Nanobody designs against a Methylovorus anti-sigma-factor antagonist

Target, the anti-sigma-factor antagonist (possibly a single domain): MTITVNINGAMGHVVIEGEMTIFEAAEYHAALLPPVTQCHTLELDLTNVTEIDTSGLQLLVSAKLRSQQTGSTLSITGHSETVQQVLDATDLAGFFGDQVVLTASE

Starting nanobody, numbered sequentially along the chain: QVQLQESGGGLVQPGGSLRLSCAASGDISNLLFMGWYRQSPGKQRELVATILNLGGIDHVYSVKGRFTISRENAKNAWYLQMNSLKPEDTGVYYCHAKLLFRPSSWGQGTQVTVSS

Predicted starting complex, target first:
Amino acid sequence: MTITVNINGAMGHVVIEGEMTIFEAAEYHAALLPPVTQCHTLELDLTNVTEIDTSGLQLLVSAKLRSQQTGSTLSITGHSETVQQVLDATDLAGFFGDQVVLTASE
Amino acid sequence: QVQLQESGGGLVQPGGSLRLSCAASGDISNLLFMGWYRQSPGKQRELVATILNLGGIDHVYSVKGRFTISRENAKNAWYLQMNSLKPEDTGVYYCHAKLLFRPSSWGQGTQVTVSS
Repeated sequence: MTITVNINGAMGHVVIEGEMTIFEAAEYHAALLPPVTQCHTLELDLTNVTEIDTSGLQLLVSAKLRSQQTGSTLSITGHSETVQQVLDATDLAGFFGDQVVLTASE
Repeated sequence: QVQLQESGGGLVQPGGSLRLSCAASGDISNLLFMGWYRQSPGKQRELVATILNLGGIDHVYSVKGRFTISRENAKNAWYLQMNSLKPEDTGVYYCHAKLLFRPSSWGQGTQVTVSS
């Protein structure tokens, strides 16, 4: 599991690879929430996330809610097929406000 | 399946306070987050405050420091304490719950009017 954070001015880019599950929750929380509060715009790339459970979803929700509280922007710029399926099944894609337009299942 | 009922709205003078209540009925076993939104005349519905339970700890997100959200788990209820109310706080306040695997659930709204 790998989290890469790149900040350029008010813009942040976070890449998460591997599993977003209960066993990694503290690591994701520690790495993800500071960029949300530091940046005006944060892009989150989940293209290589191989597994996500309820705790991983709650961390994503937590990050989005924090951005709304501070007036910053958080968007998801890429989904793995696994993440896309979970967001669709839980009906959370609209909450993040970023749709993968290229999804053929639409 | 989940029904939300707001109460506590009304007419209040500027500087006054109101406490809104939301009671949830039905199965809330998959509740992810809950809170309050409002819609002022001519505007879109906007977030006021929400609670997310993560790892057994409630995380509170409130847009305004004058507004405090709280919950009472034994009653499946949550509350919005609104202090120092201003005319711009006038609007319809909606209770909101998001359960996994379901679209968001909304109450019917309670009117808050701040006017002298």

All structures and binding changes described here were computed rather than measured.

Design 1. Note on L32A with R102H: the pair was predicted to weaken affinity. The binder's Leu32, in CDR1, had packed against target Gln58, while Arg102, in CDR3, only grazed target Thr90 and Asp91. The variant could not be placed reliably. Alanine may have been too short to replace the leucine's packing, but neither swap was tested alone.

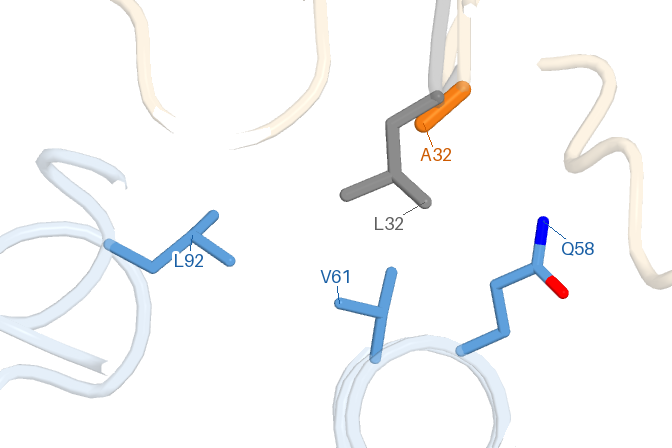
L32A near target Gln58, Val61 and Leu92, overlaid on the earlier pose, with the old side chain gray, the new one orange and target residues blue. In every panel, a dashed line is a polar contact in that particular model; a bond that most other predictions lack is treated as absent in the text.

Design 2. The L54V substitution was essentially neutral for predicted affinity and was not kept. Valine at this CDR2 position lay against target Gln58 just as leucine had, so the shorter nonpolar side chain apparently sufficed.

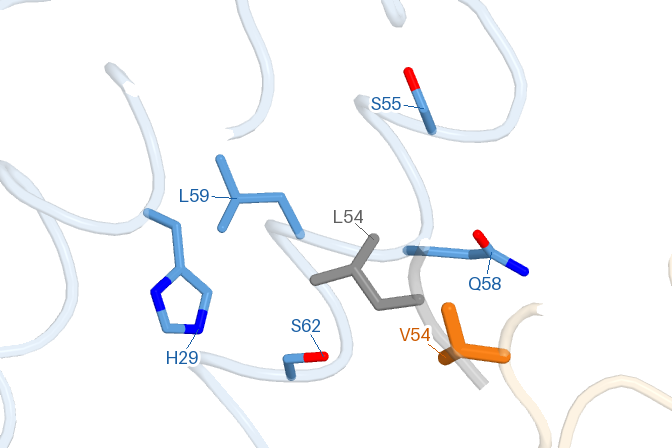
L54V with target His29, Ser55, Gln58, Leu59 and Ser62.

Design 3. In short, L32I with L52N was predicted to bind far worse. The binder's Leu52, in CDR2, had covered Gln58, Val61, Ser62 and Leu65 along one target helix, with Leu32 also on Gln58. No dependable pose emerged. Asparagine offers less nonpolar surface and isoleucine branches closer to the backbone, so either change could have disturbed the fit.

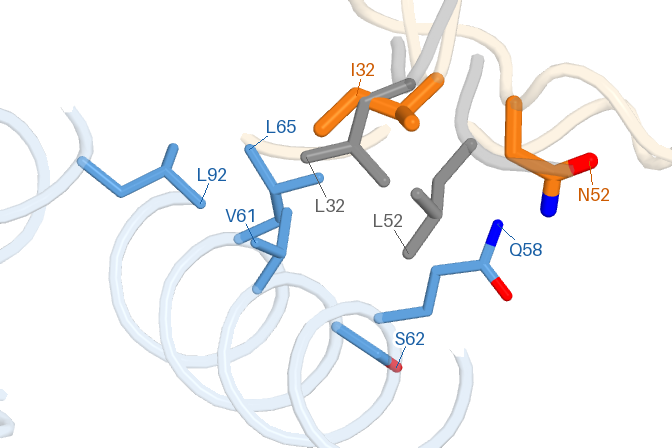
L32I and L52N overlaid on the earlier pose, with target Gln58, Val61, Ser62, Leu65 and Leu92.

Design 4. Note on L52P with L99R: modelled affinity weakened. The binder's Leu99, in CDR3, had no consistent target contact, whereas Leu52 sat against the helix. The variant's position was uncertain. Proline restricts the backbone and may have distorted CDR2, although the new charge at 99 could also have contributed.

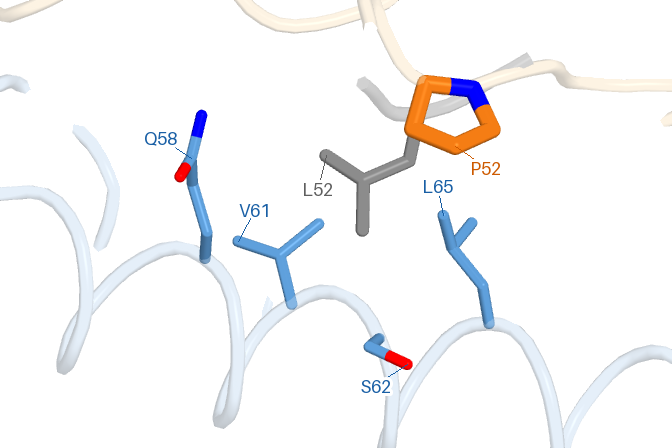
L52P overlaid on the earlier pose, with target Gln58, Val61, Ser62 and Leu65.

Design 5. The K98N substitution reduced predicted affinity. The binder's Lys98, in CDR3, had hydrogen-bonded to the backbone of target Thr90 and rested against target Leu92. Lysine suits that double role, with a long hydrocarbon stem ending in a hydrogen-bond donor. Asparagine gave no convincing complex and probably lacked the reach.

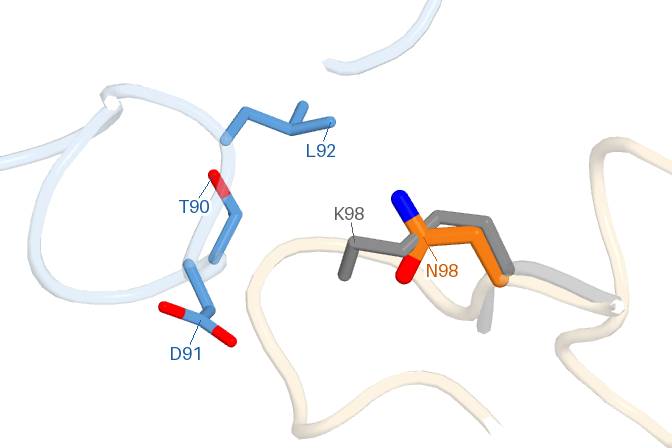
K98N overlaid on the earlier pose, with target Thr90, Asp91 and Leu92.

Design 6. In a word, the prediction for G55M was better. The binder's Gly55, in CDR2, had only brushed target Gln58, but methionine reached Ala25 on another target helix. Its long, flexible, nonpolar side chain plausibly covered surface that glycine left bare. This design became the running best.

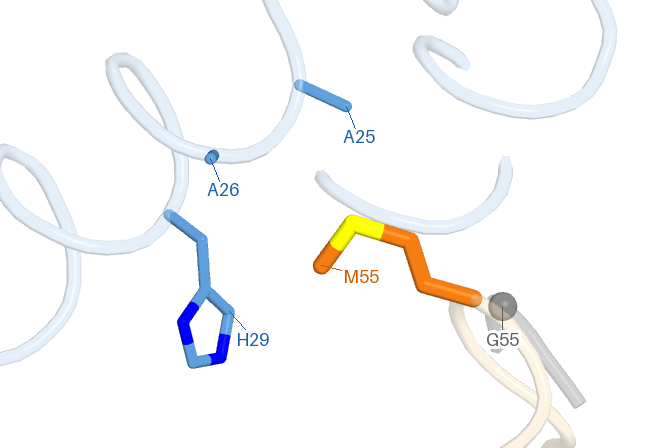
G55M with target Ala25, Ala26 and His29.

Design 7. Note on P103V: it weakened predicted affinity. The binder's Pro103, in CDR3, had lightly touched target Asp91, and valine made no lasting contact. Elsewhere, the binder's Leu32 gained contacts with target Leu57 and Gln58, and Leu54 moved from target Gln58 to Ser55. The binder's Leu52 lost target Leu65, and Phe101 lost target Thr90. Such scattered changes suggest that proline's rigidity had helped position the loop.

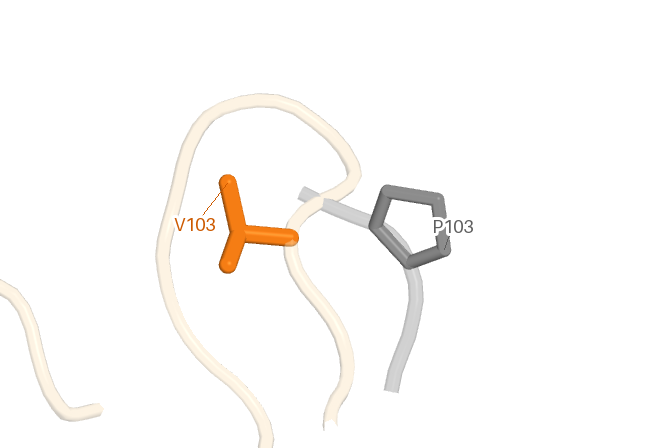
P103V, with the old binder overlaid on the new pose and no target residue near enough to draw.

Design 8. The F33G and N53Y substitutions together sharply reduced predicted affinity. The binder's Phe33, in CDR1, had sat on the hydrophobic target residues Val61 and Phe95, and Asn53, in CDR2, had made a hydrogen bond to target Gln58 involving the backbone. The variant had no reliable pose. Removing the ring from that oily patch was a likely cause, though the bulky tyrosine could have shared the blame.

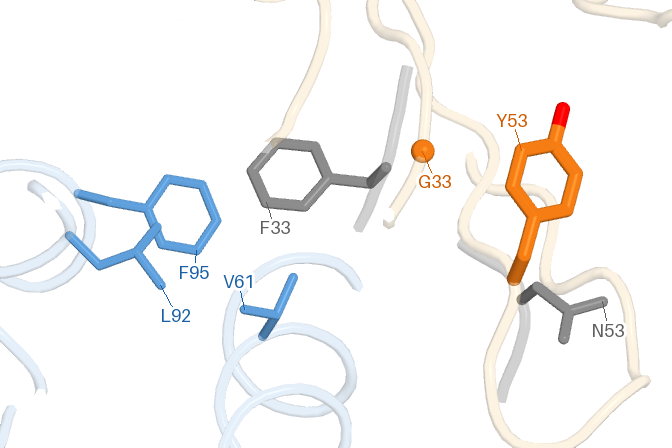
F33G and N53Y overlaid on the earlier pose, with target Val61, Leu92 and Phe95.

Design 9. In a word, L54W was predicted to be neutral, and it was not kept. In the running best, the binder's Leu54 packed against target Gln58 and Leu59. Tryptophan retained both, reached target Ala25 and His29, and hydrogen-bonded to the backbone of target Ser55. The site evidently had room for a large ring, but the contacts do not explain why filling it brought no gain.

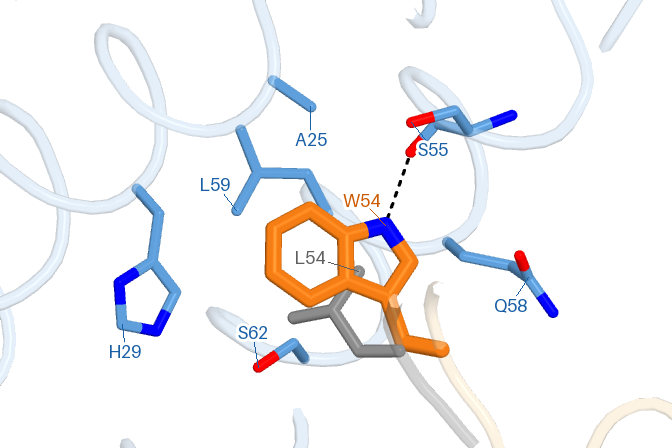
L54W with target Ala25, His29, Ser55, Gln58, Leu59 and Ser62.

Design 10. Note on L54I with K98T: predicted affinity weakened greatly. The binder's Leu54 had lain on target Gln58 and Leu59, and Lys98 had engaged target Thr90 and Leu92, but the variant could not be docked with confidence. Since position 54 had tolerated valine and tryptophan, while shortening Lys98 had already hurt, threonine was the likelier cause.

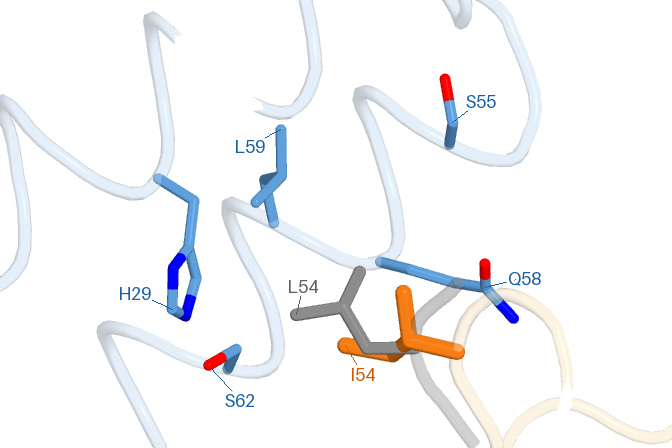
L54I overlaid on the earlier pose, with target His29, Ser55, Gln58, Leu59 and Ser62.

Design 11. The L52D and F101Y substitutions together enhanced predicted affinity. Where the binder's Leu52 had only packed, aspartate hydrogen-bonded to target Gln58 and Ser62, keeping Leu65 but giving up Val61. In CDR3, Tyr101 rested on target Thr90 as phenylalanine had. The binder's Leu32 took over from Asn53 in making a backbone hydrogen bond with target Gln58, while Phe33 gained target Leu65 and Leu54 gained target His29. A carboxylate suits the amide and hydroxyl donors on this helix, but neither swap was isolated, and the similar asparagine had fared badly alongside L32I. Both swaps entered the running best.

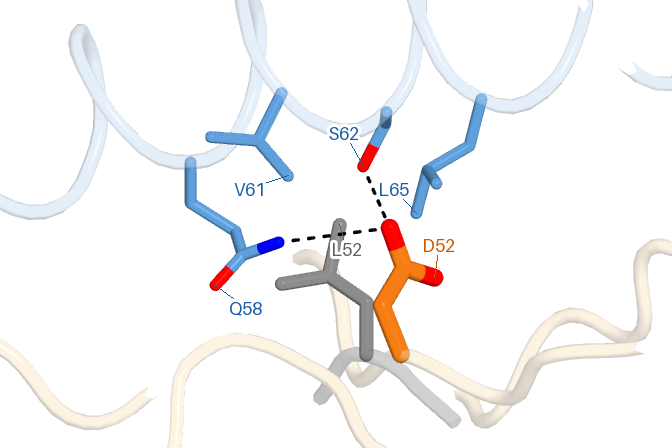
L52D with target Gln58, Val61, Ser62 and Leu65.

Design 12. In a word, the prediction for Y101G was worse. The binder's tyrosine had packed against target Thr90, whereas glycine formed a hydrogen bond with it between the two backbones. The binder's Lys98 also gained a bond to the backbone of target Asp91. These bonds apparently did not make up for the missing ring or a more flexible loop.

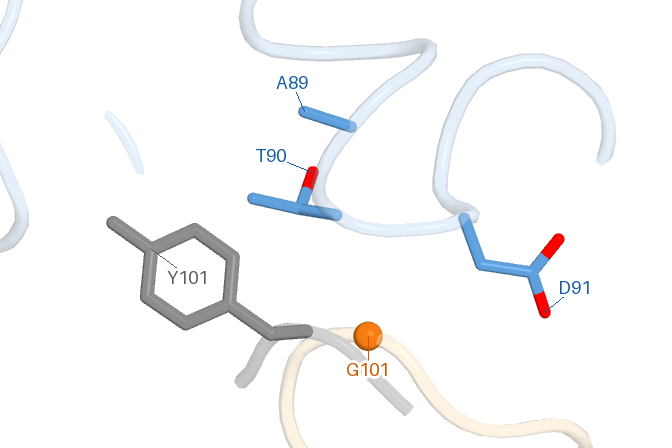
Y101G with target Ala89, Thr90 and Asp91.

Design 13. Note on Y101N with S104T: the pair weakened modelled affinity. The binder's Asn101 merely skimmed target Ala89 and Thr90, where tyrosine had packed on Thr90. Position 104, also in CDR3, made no regular contact as serine or threonine. Together with the glycine result, this suggested a preference for a ring at 101.

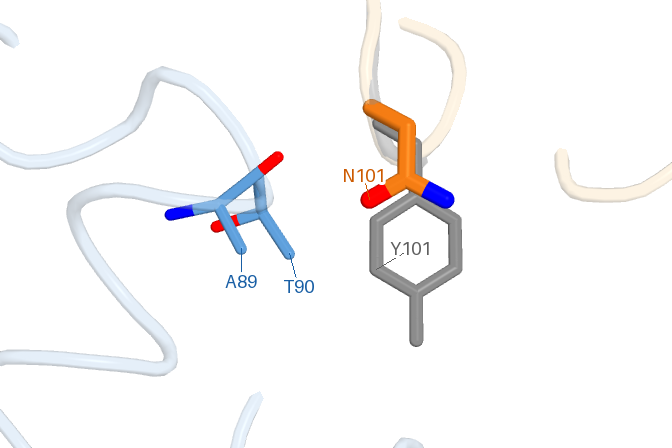
Y101N with target Ala89 and Thr90.

Design 14. The T50S substitution enhanced predicted affinity. The binder's Thr50, in CDR2, had packed against target Leu65, and serine scarcely reached it. The contacts do not account for the gain, though dropping a methyl group may have eased crowding. This design became the running best.

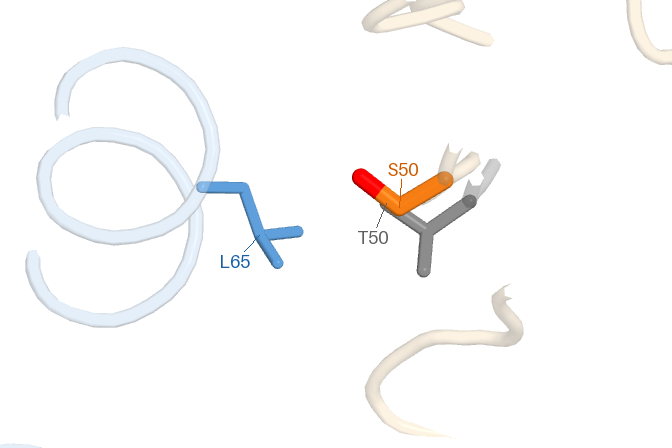
T50S with target Leu65.

Design 15. In short, H59Y was predicted to bind far worse. The binder's His59, in CDR2, had grazed target His29, while tyrosine grazed target Gln69 in a shifted pose. The binder's framework Leu47 moved from target Gln68 to Gln69, to which Ser50 also hydrogen-bonded. The binder's Met55 exchanged target Ala25 for Leu33, and Asp52 lost its bond to target Gln58. The larger ring seemed to displace the binder from a better arrangement.

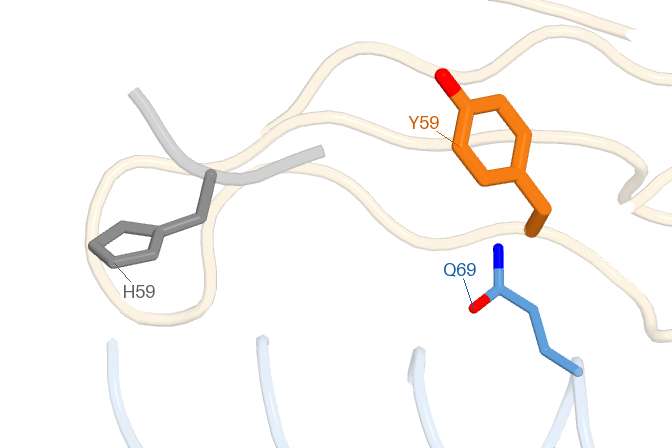
H59Y with target Gln69, the old binder overlaid on the new pose.

Design 16. Note on M55G: it greatly weakened predicted affinity. In the running best, the binder's Met55 lay across target Ala25, Ala26 and His29, and restoring glycine left no trustworthy pose. The starting design had been placed with glycine here, so the revised interface had probably come to depend on methionine's packing.

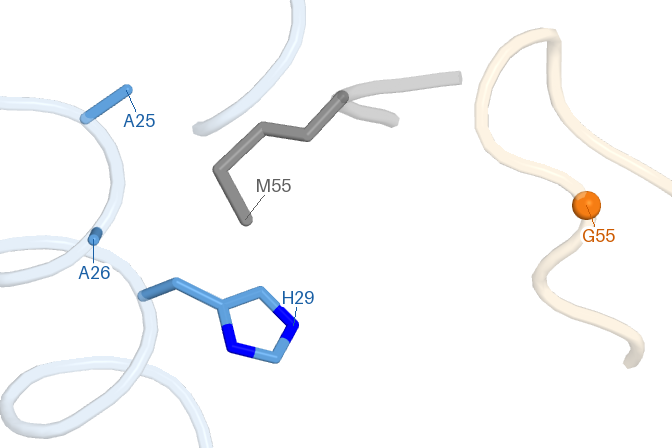
M55G overlaid on the earlier pose, with target Ala25, Ala26 and His29.

Design 17. The F33Y and L100F substitutions together reduced predicted affinity. The binder's Tyr33 kept phenylalanine's contacts with target Val61, Leu65 and Phe95. In CDR3, Phe100 left leucine's place on target Thr90 for target Asp53, Thr54, Leu57 and Val86, and the binder's Tyr101 lost Thr90 too. The binder's Leu32 gained packing on target Leu57 and Gln58, as did Ser50 on target Leu65. Leaving Thr90 or putting a hydroxyl on a hydrophobic patch could each have outweighed these additions.

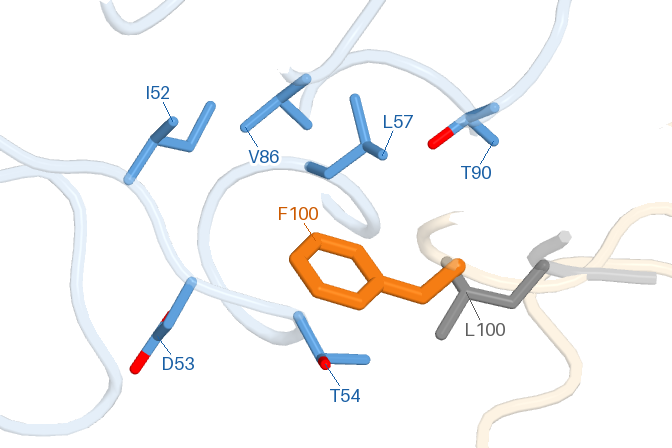
L100F with target Ile52, Asp53, Thr54, Leu57, Val86 and Thr90.

Design 14 was the overall best, carrying T50S, L52D, G55M and F101Y. It was predicted to bind far better than the start, with moderate confidence in the modelled interface.

Final sequence: QVQLQESGGGLVQPGGSLRLSCAASGDISNLLFMGWYRQSPGKQRELVASIDNLMGIDHVYSVKGRFTISRENAKNAWYLQMNSLKPEDTGVYYCHAKLLYRPSSWGQGTQVTVSS

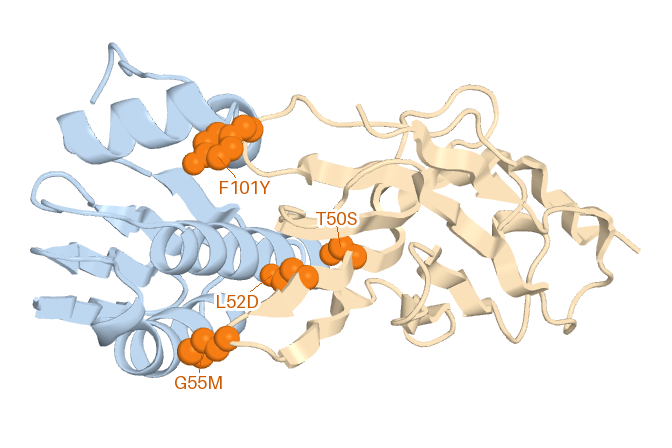
The whole final complex, with the target pale blue, the binder pale orange and side chains that differ from the start as orange spheres.

The predictions favored a binder covering three parts of this target. On the helix from target Gln58 to Gln69, they favored the binder's Phe33 over Val61, Leu65 and nearby Phe95, a small serine at 50, and aspartate at 52 (introduced with Tyr101) bonding to Gln58 and Ser62. The binder's Leu32 and framework Leu47, Tyr61 and Ser62 also met this helix, though none was varied alone. Over target Ala25, Ala26 and His29, they favored methionine at binder position 55, while position 54 accepted valine, leucine or tryptophan. Around target Thr90 and Leu92, they favored a long donor such as the binder's Lys98, with Leu100 and an aromatic ring at 101.

The predictions disfavored glycine at binder position 55, short side chains at 98 or 101, tyrosine at 59 and valine in place of Pro103. Paired swaps also cast doubt on replacing Leu32, Phe33 or Leu100, and on proline or asparagine at 52. Extra contacts did not by themselves raise predicted affinity, particularly when existing ones were displaced.